A phenylalanine on the N-terminal helix stood out at this site on a DUF4142 domain-containing protein from Nostocales, the target of a 63-residue minibinder. All structures and outcomes here came from computation, not experiment.

Target sequence: MQNQTKTIQKIVGGFLGVASASVFISLPGLAQANLNSHNSNTSKQSVIAQMSSPGGSMSNPSRNSTPGGGTMSAPTRNSTSSTTNLDTEFITKAAQSDMTEIQTSKLALQKSRNKSVRDYAQMMIKHHTESSRELKPIAQSKKVALPTTIGPDNTTLLESLKKVSGSQFDQAYMQGQVEAHTKTEAEYQKYLDQGEDPQLKAFATKILPLVTQHREMAQKMVATR

Starting binder: SLTDDLREFMEENGFEEEMIDFFVGMLANLQERFAEGGDLEEIQEESQELSEMIEFMVEILNQ

Here is the predicted structure of the unmutated complex.
Amino acid sequence: MQNQTKTIQKIVGGFLGVASASVFISLPGLAQANLNSHNSNTSKQSVIAQMSSPGGSMSNPSRNSTPGGGTMSAPTRNSTSSTTNLDTEFITKAAQSDMTEIQTSKLALQKSRNKSVRDYAQMMIKHHTESSRELKPIAQSKKVALPTTIGPDNTTLLESLKKVSGSQFDQAYMQGQVEAHTKTEAEYQKYLDQGEDPQLKAFATKILPLVTQHREMAQKMVATR
Amino acid sequence: SLTDDLREFMEENGFEEEMIDFFVGMLANLQERFAEGGDLEEIQEESQELSEMIEFMVEILNQ
């Protein structure tokens, strides 16, 4: 792995020049947590929304691209100005999943001494923070209030993790990650199969592969413990 | 370019396209901030953390 480490460092740090290699050695892992909270800021959605063709120097936003009339249509309840129960359910569950992953992973940084568990936890905080930042403008555009709590089931999970320590904490956390991501995959797939909102489907399509990779990493870590 | 090199490296190591896009975007952001005269210490810290995160993921995915 040392050849890959040097390759990664050369690629990622190459724009900084030779001096950056020396500084990398002197910057320990505490900066990882700070980087995670900084790097999750970027949202790509506003740019996409601006891409609508100029050919319509006319009006209309037509985000509700339903052709007007004519259709009773099946899509119905899914006009772009109307948010379905399935849309609201998905937004709420996705937000609570992200909040739960961030909170349980912060707990893992407090309680675990295992480097792989701590590295996994830092990745969870970073990726689920970014996922929530992407979800927020979509929820706002659909007038869905995001939850402010993780809900009772996730609260019970978090409290149960607080009660264990040492290797028992590490095992419970990592097995919990397998289970949580499996559930989140099912929720995302359900929306992809049954949901009709294009923005939420695009979000779910983007995030689901990341959730799957997180589960696979957790499964491998459980298997080697 | 370094972003193209990162994409190729991550493709060779079996990363999913969405994960590659995420990390390539972070590298591009660091390069832009460096070119614009951003805080060098902060950029160096974030570059190191990006490297370490990719190293960790490669280690786990290759098990």

That residue, target F15, formed a hydrophobic strip with I8, I11 and V12. The three-helix binder also reached a more polar target surface around D119, H127 and Q213. Each variant was built on and compared with the current lead, initially the starting binder, and only improvements were kept. Edited residues are always the binder's.

The first variant combined E46->T and Q48->P in helix 3. E46 had grazed target N39, and Q48 had no steady partner. With these edits, predicted binding suffered. No reliable pose emerged, possibly because proline disrupted the helix.

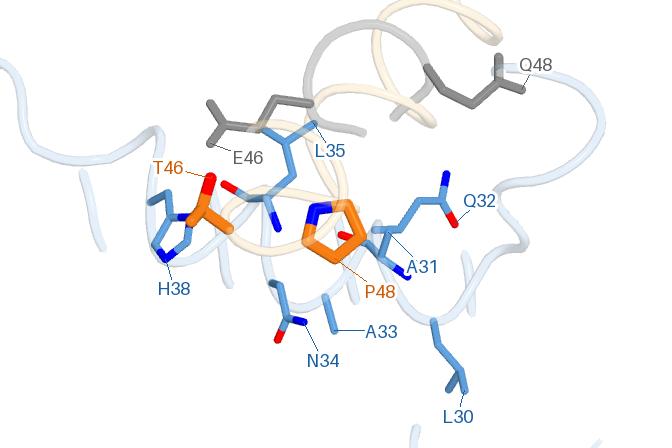
E46->T and Q48->P on the earlier pose near target Q32, L35 and H38, with old side chains gray, new ones orange and target residues blue. Each close-up shows one of several predicted models, with close polar atoms joined by dashes; some don't hold up in repeat predictions, and the text doesn't count them.

D5->L and L6->A changed helix 1 residues resting on target I11. As far as predicted binding went, the pair was about neutral. The binder's placement was uncertain, so contacts could not explain why.

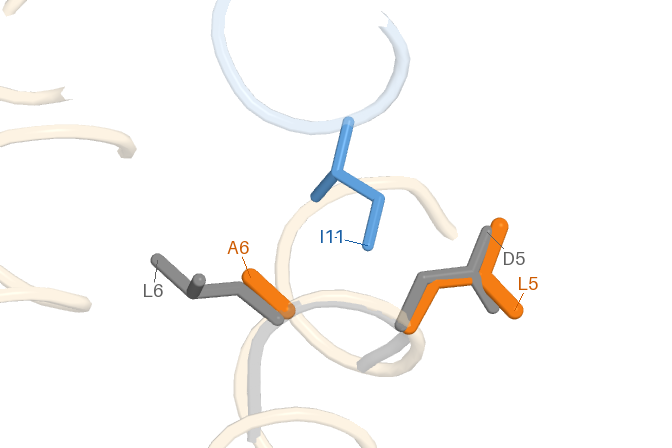
D5->L and L6->A on the earlier pose beside target I11.

D5->G came with E52->M, where D5 had touched target I11 and E52 had brushed target Q32. Under this variant, interaction was predicted to be disfavoured. There was no dependable pose, though glycine may have loosened helix 1.

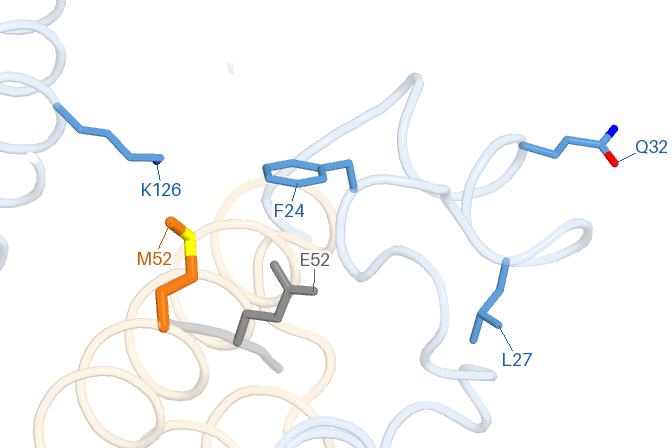
E52->M near target F24, L27, Q32 and K126.

L2->Q and F56->S replaced a leucine on target I11, G14 and F15 and a ring against target S116, D119, Y120, M217 and M221. Predicted binding improved, making this the current lead. Binder Q2 hydrogen-bonded to the backbone of target F15, and binder S56 to target D119. The pose shifted, bringing binder M57 against target D119 and Y120. Either new hydrogen bond may have helped offset the lost hydrophobic contact.

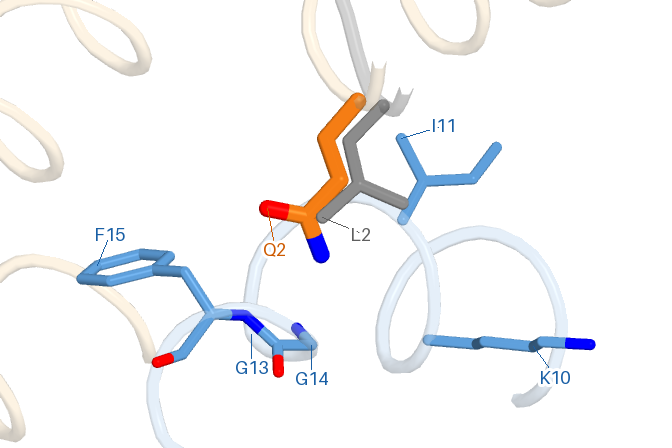
L2->Q beside target I11, G14 and F15.

Next came F9->L and L61->N. F9 had lain against target Q4, T7, I8 and I11, while L61 touched target M217 and bonded through its backbone to target K220. For modelled binding, the pair was strongly detrimental. No clear pose was found, perhaps because both edits removed hydrophobic surface.

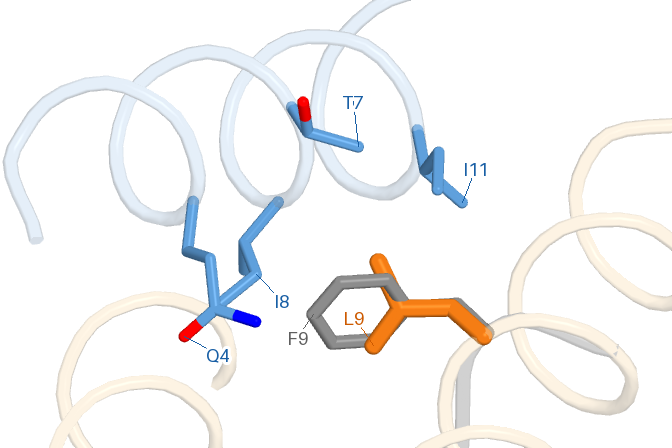
F9->L on the earlier pose among target Q4, T7, I8 and I11.

M26->K and S51->A altered a methionine against target K126 and a serine skimming target I8, Q9 and V12. Interaction was predicted to be favoured, and this became the current lead. In a shifted pose, binder K26 formed a salt bridge with target D119, and binder A51 settled on target V12. Charge pairing could have helped, as could a small, helix-friendly side chain facing the hydrophobic strip.

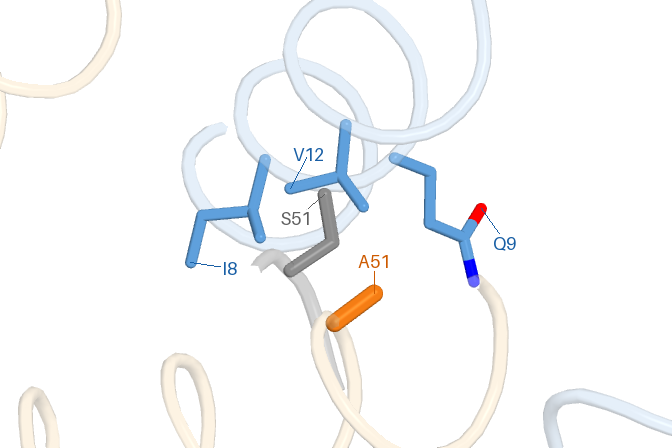
S51->A beside target I8, Q9 and V12.

V58->M and I60->S followed. V58 had only grazed target Q4 and I8, whereas I60 leaned on target E216 and K220. Computed binding suffered. Binder M58 remained peripheral and S60 kept only target K220, suggesting that serine covered too little of those long side chains.

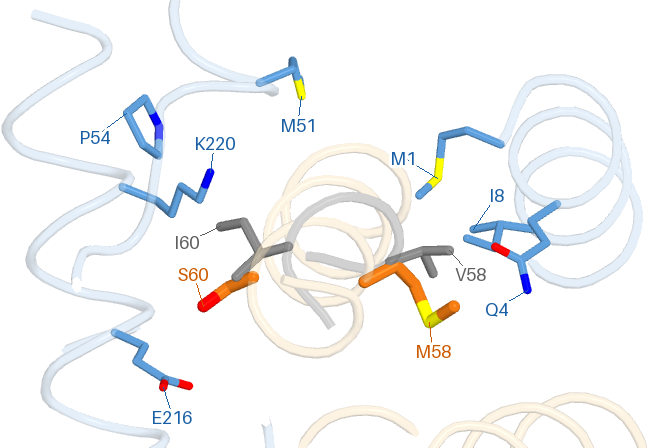
V58->M and I60->S with target Q4, I8, E216 and K220.

L27->P and Q44->R replaced a leucine on target V12 and F15 and a glutamine just reaching target L16. As for predicted binding, the pair was highly detrimental. The binder could not be placed reliably, and proline plausibly damaged both helix 2 and its hydrophobic contact.

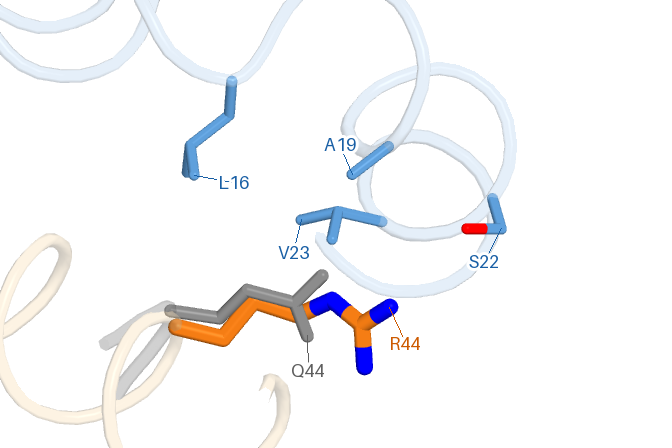
Q44->R on the earlier pose near target L16, A19 and V23.

K26->R and Q31->R changed the residues meeting target D119 and F15, respectively. Under this variant, modelled interaction was disfavoured. Both contacts survived, but binder R26 also sat near the positive target K115. That repulsion, or the new charge beside target F15, may have been the cost.

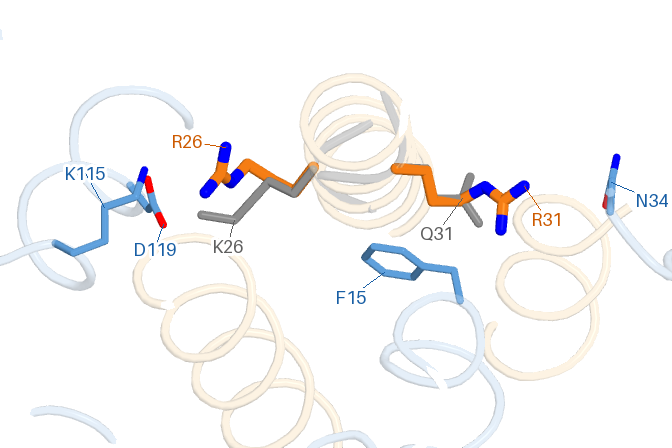
K26->R and Q31->R near target F15, K115 and D119, with the old binder laid onto the new pose.

E18->D was paired with Q31->M. E18 had touched target H127 and L210, its backbone bonding to the histidine, and Q31 lay on target F15. Predicted binding was essentially unaffected. Those contacts persisted in a shifted pose, where new hydrogen bonds elsewhere may have balanced repulsion between binder D18 and target E130.

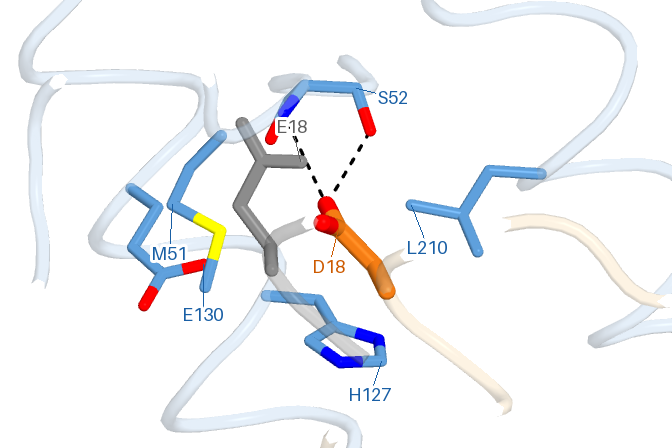
E18->D with target H127, E130 and L210.

E18->Y and L61->F put rings at positions touching target H127 and L210, and target Q213, respectively. As far as computed binding went, this was strongly detrimental. Both kept their partners, and binder Y18 added a hydrogen bond to target E134, so local contacts did not explain the drop. The pose shifted, however, separating binder F22 from target D119 and binder M57 from target E216.

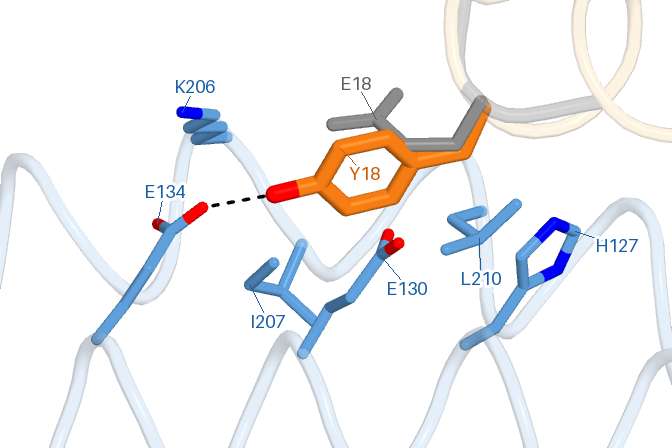
E18->Y near target H127, E134 and L210, with the old binder laid onto the new pose.

E16->W and E18->P came next. Loop residue E16 had contacted target P209, L210 and Q213, and E18 target H127 and L210. Interaction was predicted to be heavily disfavoured. No trustworthy pose resulted, and a bulky ring with a nearby proline may have distorted the turn into helix 2.

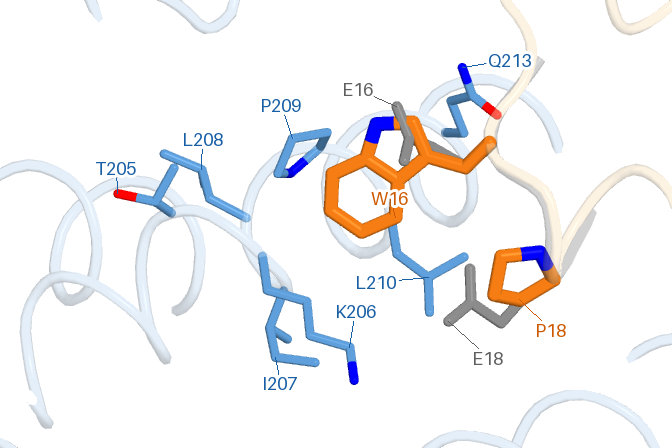
E16->W and E18->P on the earlier pose near target P209, L210 and Q213.

F15->M and E16->Y edited that loop, where the binder's own F15 brushed target Q213 and E16 met target P209, L210 and Q213. Modelled binding suffered. Binder Y16 gained a hydrogen bond to the backbone of target K206, but the pose moved. Losses elsewhere, including the bond from binder S47 to target V12, possibly outweighed that gain.

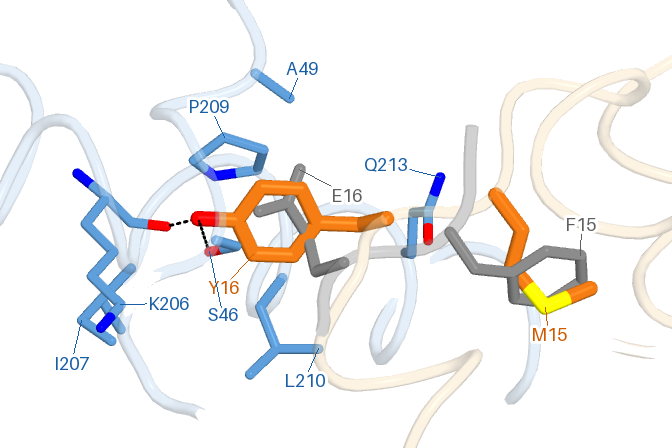
F15->M and E16->Y with target K206, P209, L210 and Q213.

D5->M and I60->V changed the residues lying on target I11 and on target E216 and K220, respectively. For predicted binding, the edits were roughly neutral. Both kept those partners despite a shift in pose, suggesting that valine could stand in for isoleucine and that position 5 did not need a charge.

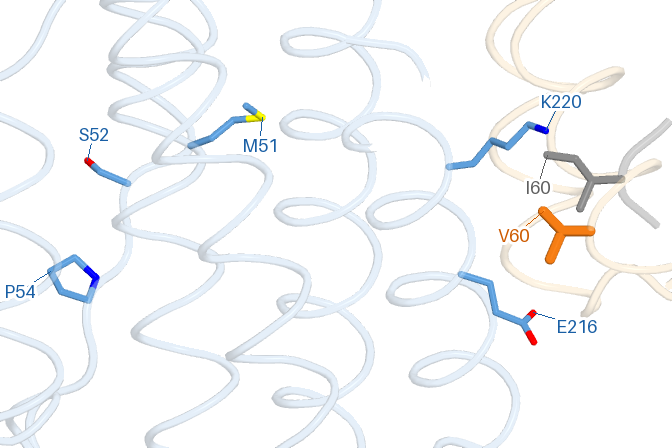
I60->V beside target E216 and K220.

E16->S and E49->L removed two glutamates, the first against target P209, L210 and Q213, the second barely reaching target S116. Under this variant, interaction was predicted to be strongly favoured, and it became the current lead. The pose changed so that the positions traded places. Binder L49 now covered target P209, L210 and Q213, while binder S16 touched target K115 and hydrogen-bonded to target S116. Leucine probably suited the largely nonpolar patch and serine the polar one, though neither edit was tested alone.

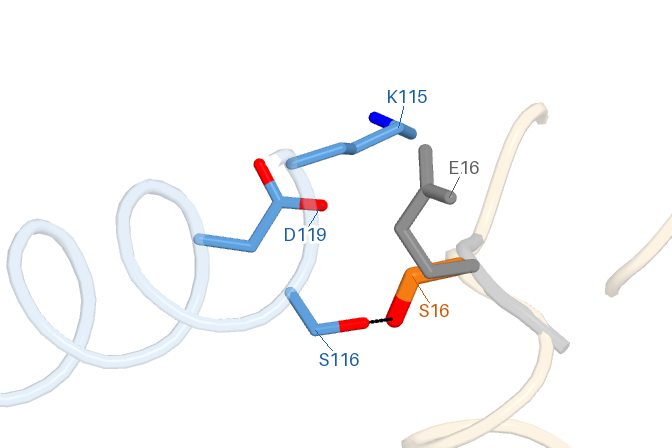
E16->S near target K115, S116 and D119, with the old binder laid onto the new pose.

K26->L and L50->W followed. K26 by now had a hydrogen bond to target Q213 and a salt bridge with target E216, while L50 rested on target V12. Predicted binding suffered badly. No convincing pose emerged, and lost polar pairing or crowding by tryptophan could have been responsible.

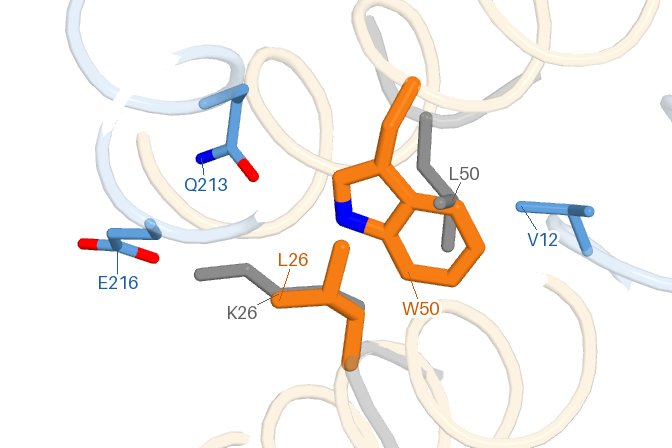
K26->L and L50->W on the earlier pose near target V12, Q213 and E216.

A51->F and L61->N replaced an alanine on target V12 and a leucine grazing target K115 and D119. In terms of modelled binding, this was severely detrimental. Binder F51 reached target T5, I8, Q9 and F24, and binder N61 skimmed target Q122. Binder M19 and I60 both lost target M123, so the ring may have wedged the surfaces apart. Yet every variant replacing binder L61 fared much worse, so that edit remained suspect too.

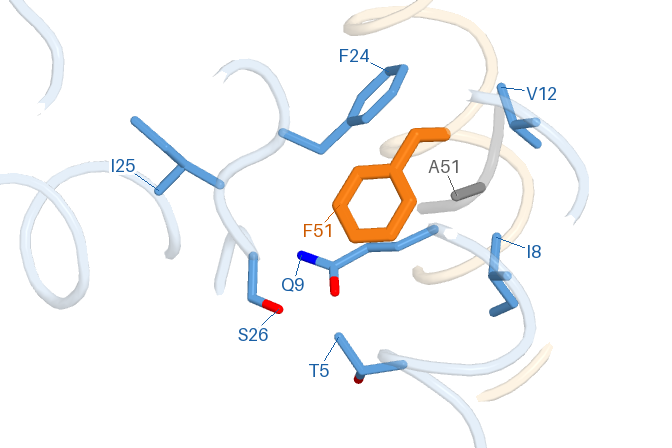
A51->F among target T5, I8, Q9, V12 and F24.

K26->R and S56->M altered the lysine paired with target Q213 and E216 and a serine that now touched target K126 and hydrogen-bonded to target H127. Interaction was predicted to be strongly disfavoured. Arginine kept its partners, but methionine lost the hydrogen bond, and binder L49 left target Q213. The missing hydroxyl was a plausible cause, although K26->R had also appeared in an earlier setback.

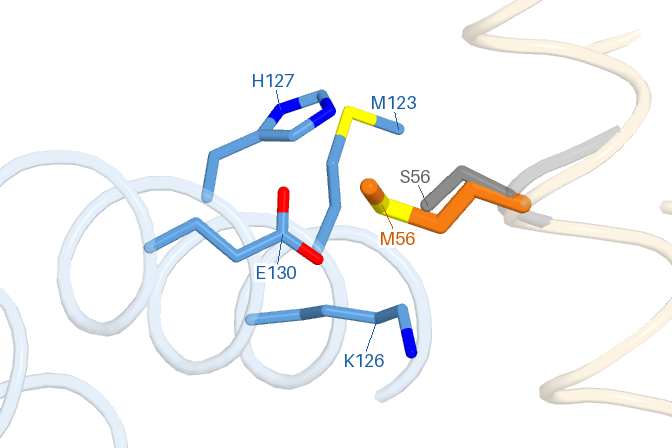
S56->M with target M123, K126, H127 and E130.

The best design overall carried L2->Q, E16->S, M26->K, E49->L, S51->A and F56->S. It had a confidently modelled interface and was predicted to bind far better than the start.

Final sequence: SQTDDLREFMEENGFSEEMIDFFVGKLANLQERFAEGGDLEEIQEESQLLAEMIESMVEILNQ

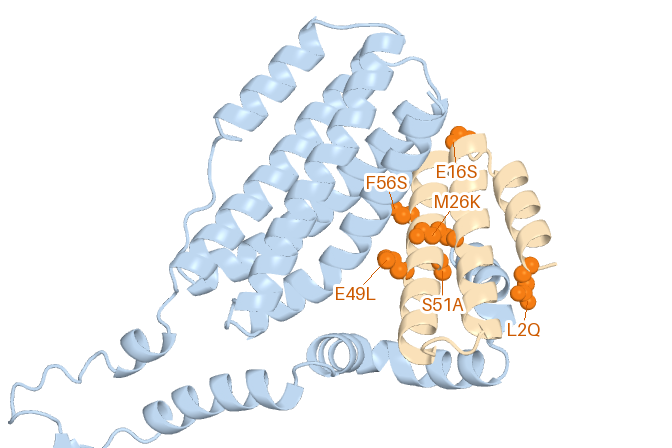
The final complex, with the target pale blue, the binder pale orange and side chains differing from the start as orange spheres.

The predictions favoured hydrophobic cover for the target's N-terminal strip, supplied by binder F9, L27, L30, F34 and L50, with a small A51 against target V12 and a polar Q2 reaching the target backbone. On the other surface, they favoured binder L49 over target P209 and L210, and binder M19, M53 and I60 around target M123. Small hydrogen-bonding side chains at binder 16 and 56 suited target S116 and H127, and lysine at binder 26 paired with target E216.

Because the edits came in pairs, the warnings are tentative. The predictions went against proline or glycine in the binder's helices, aromatic rings at 16, 18, 50 or 51, arginine or leucine at 26, serine at 60, and replacing F9 or L61.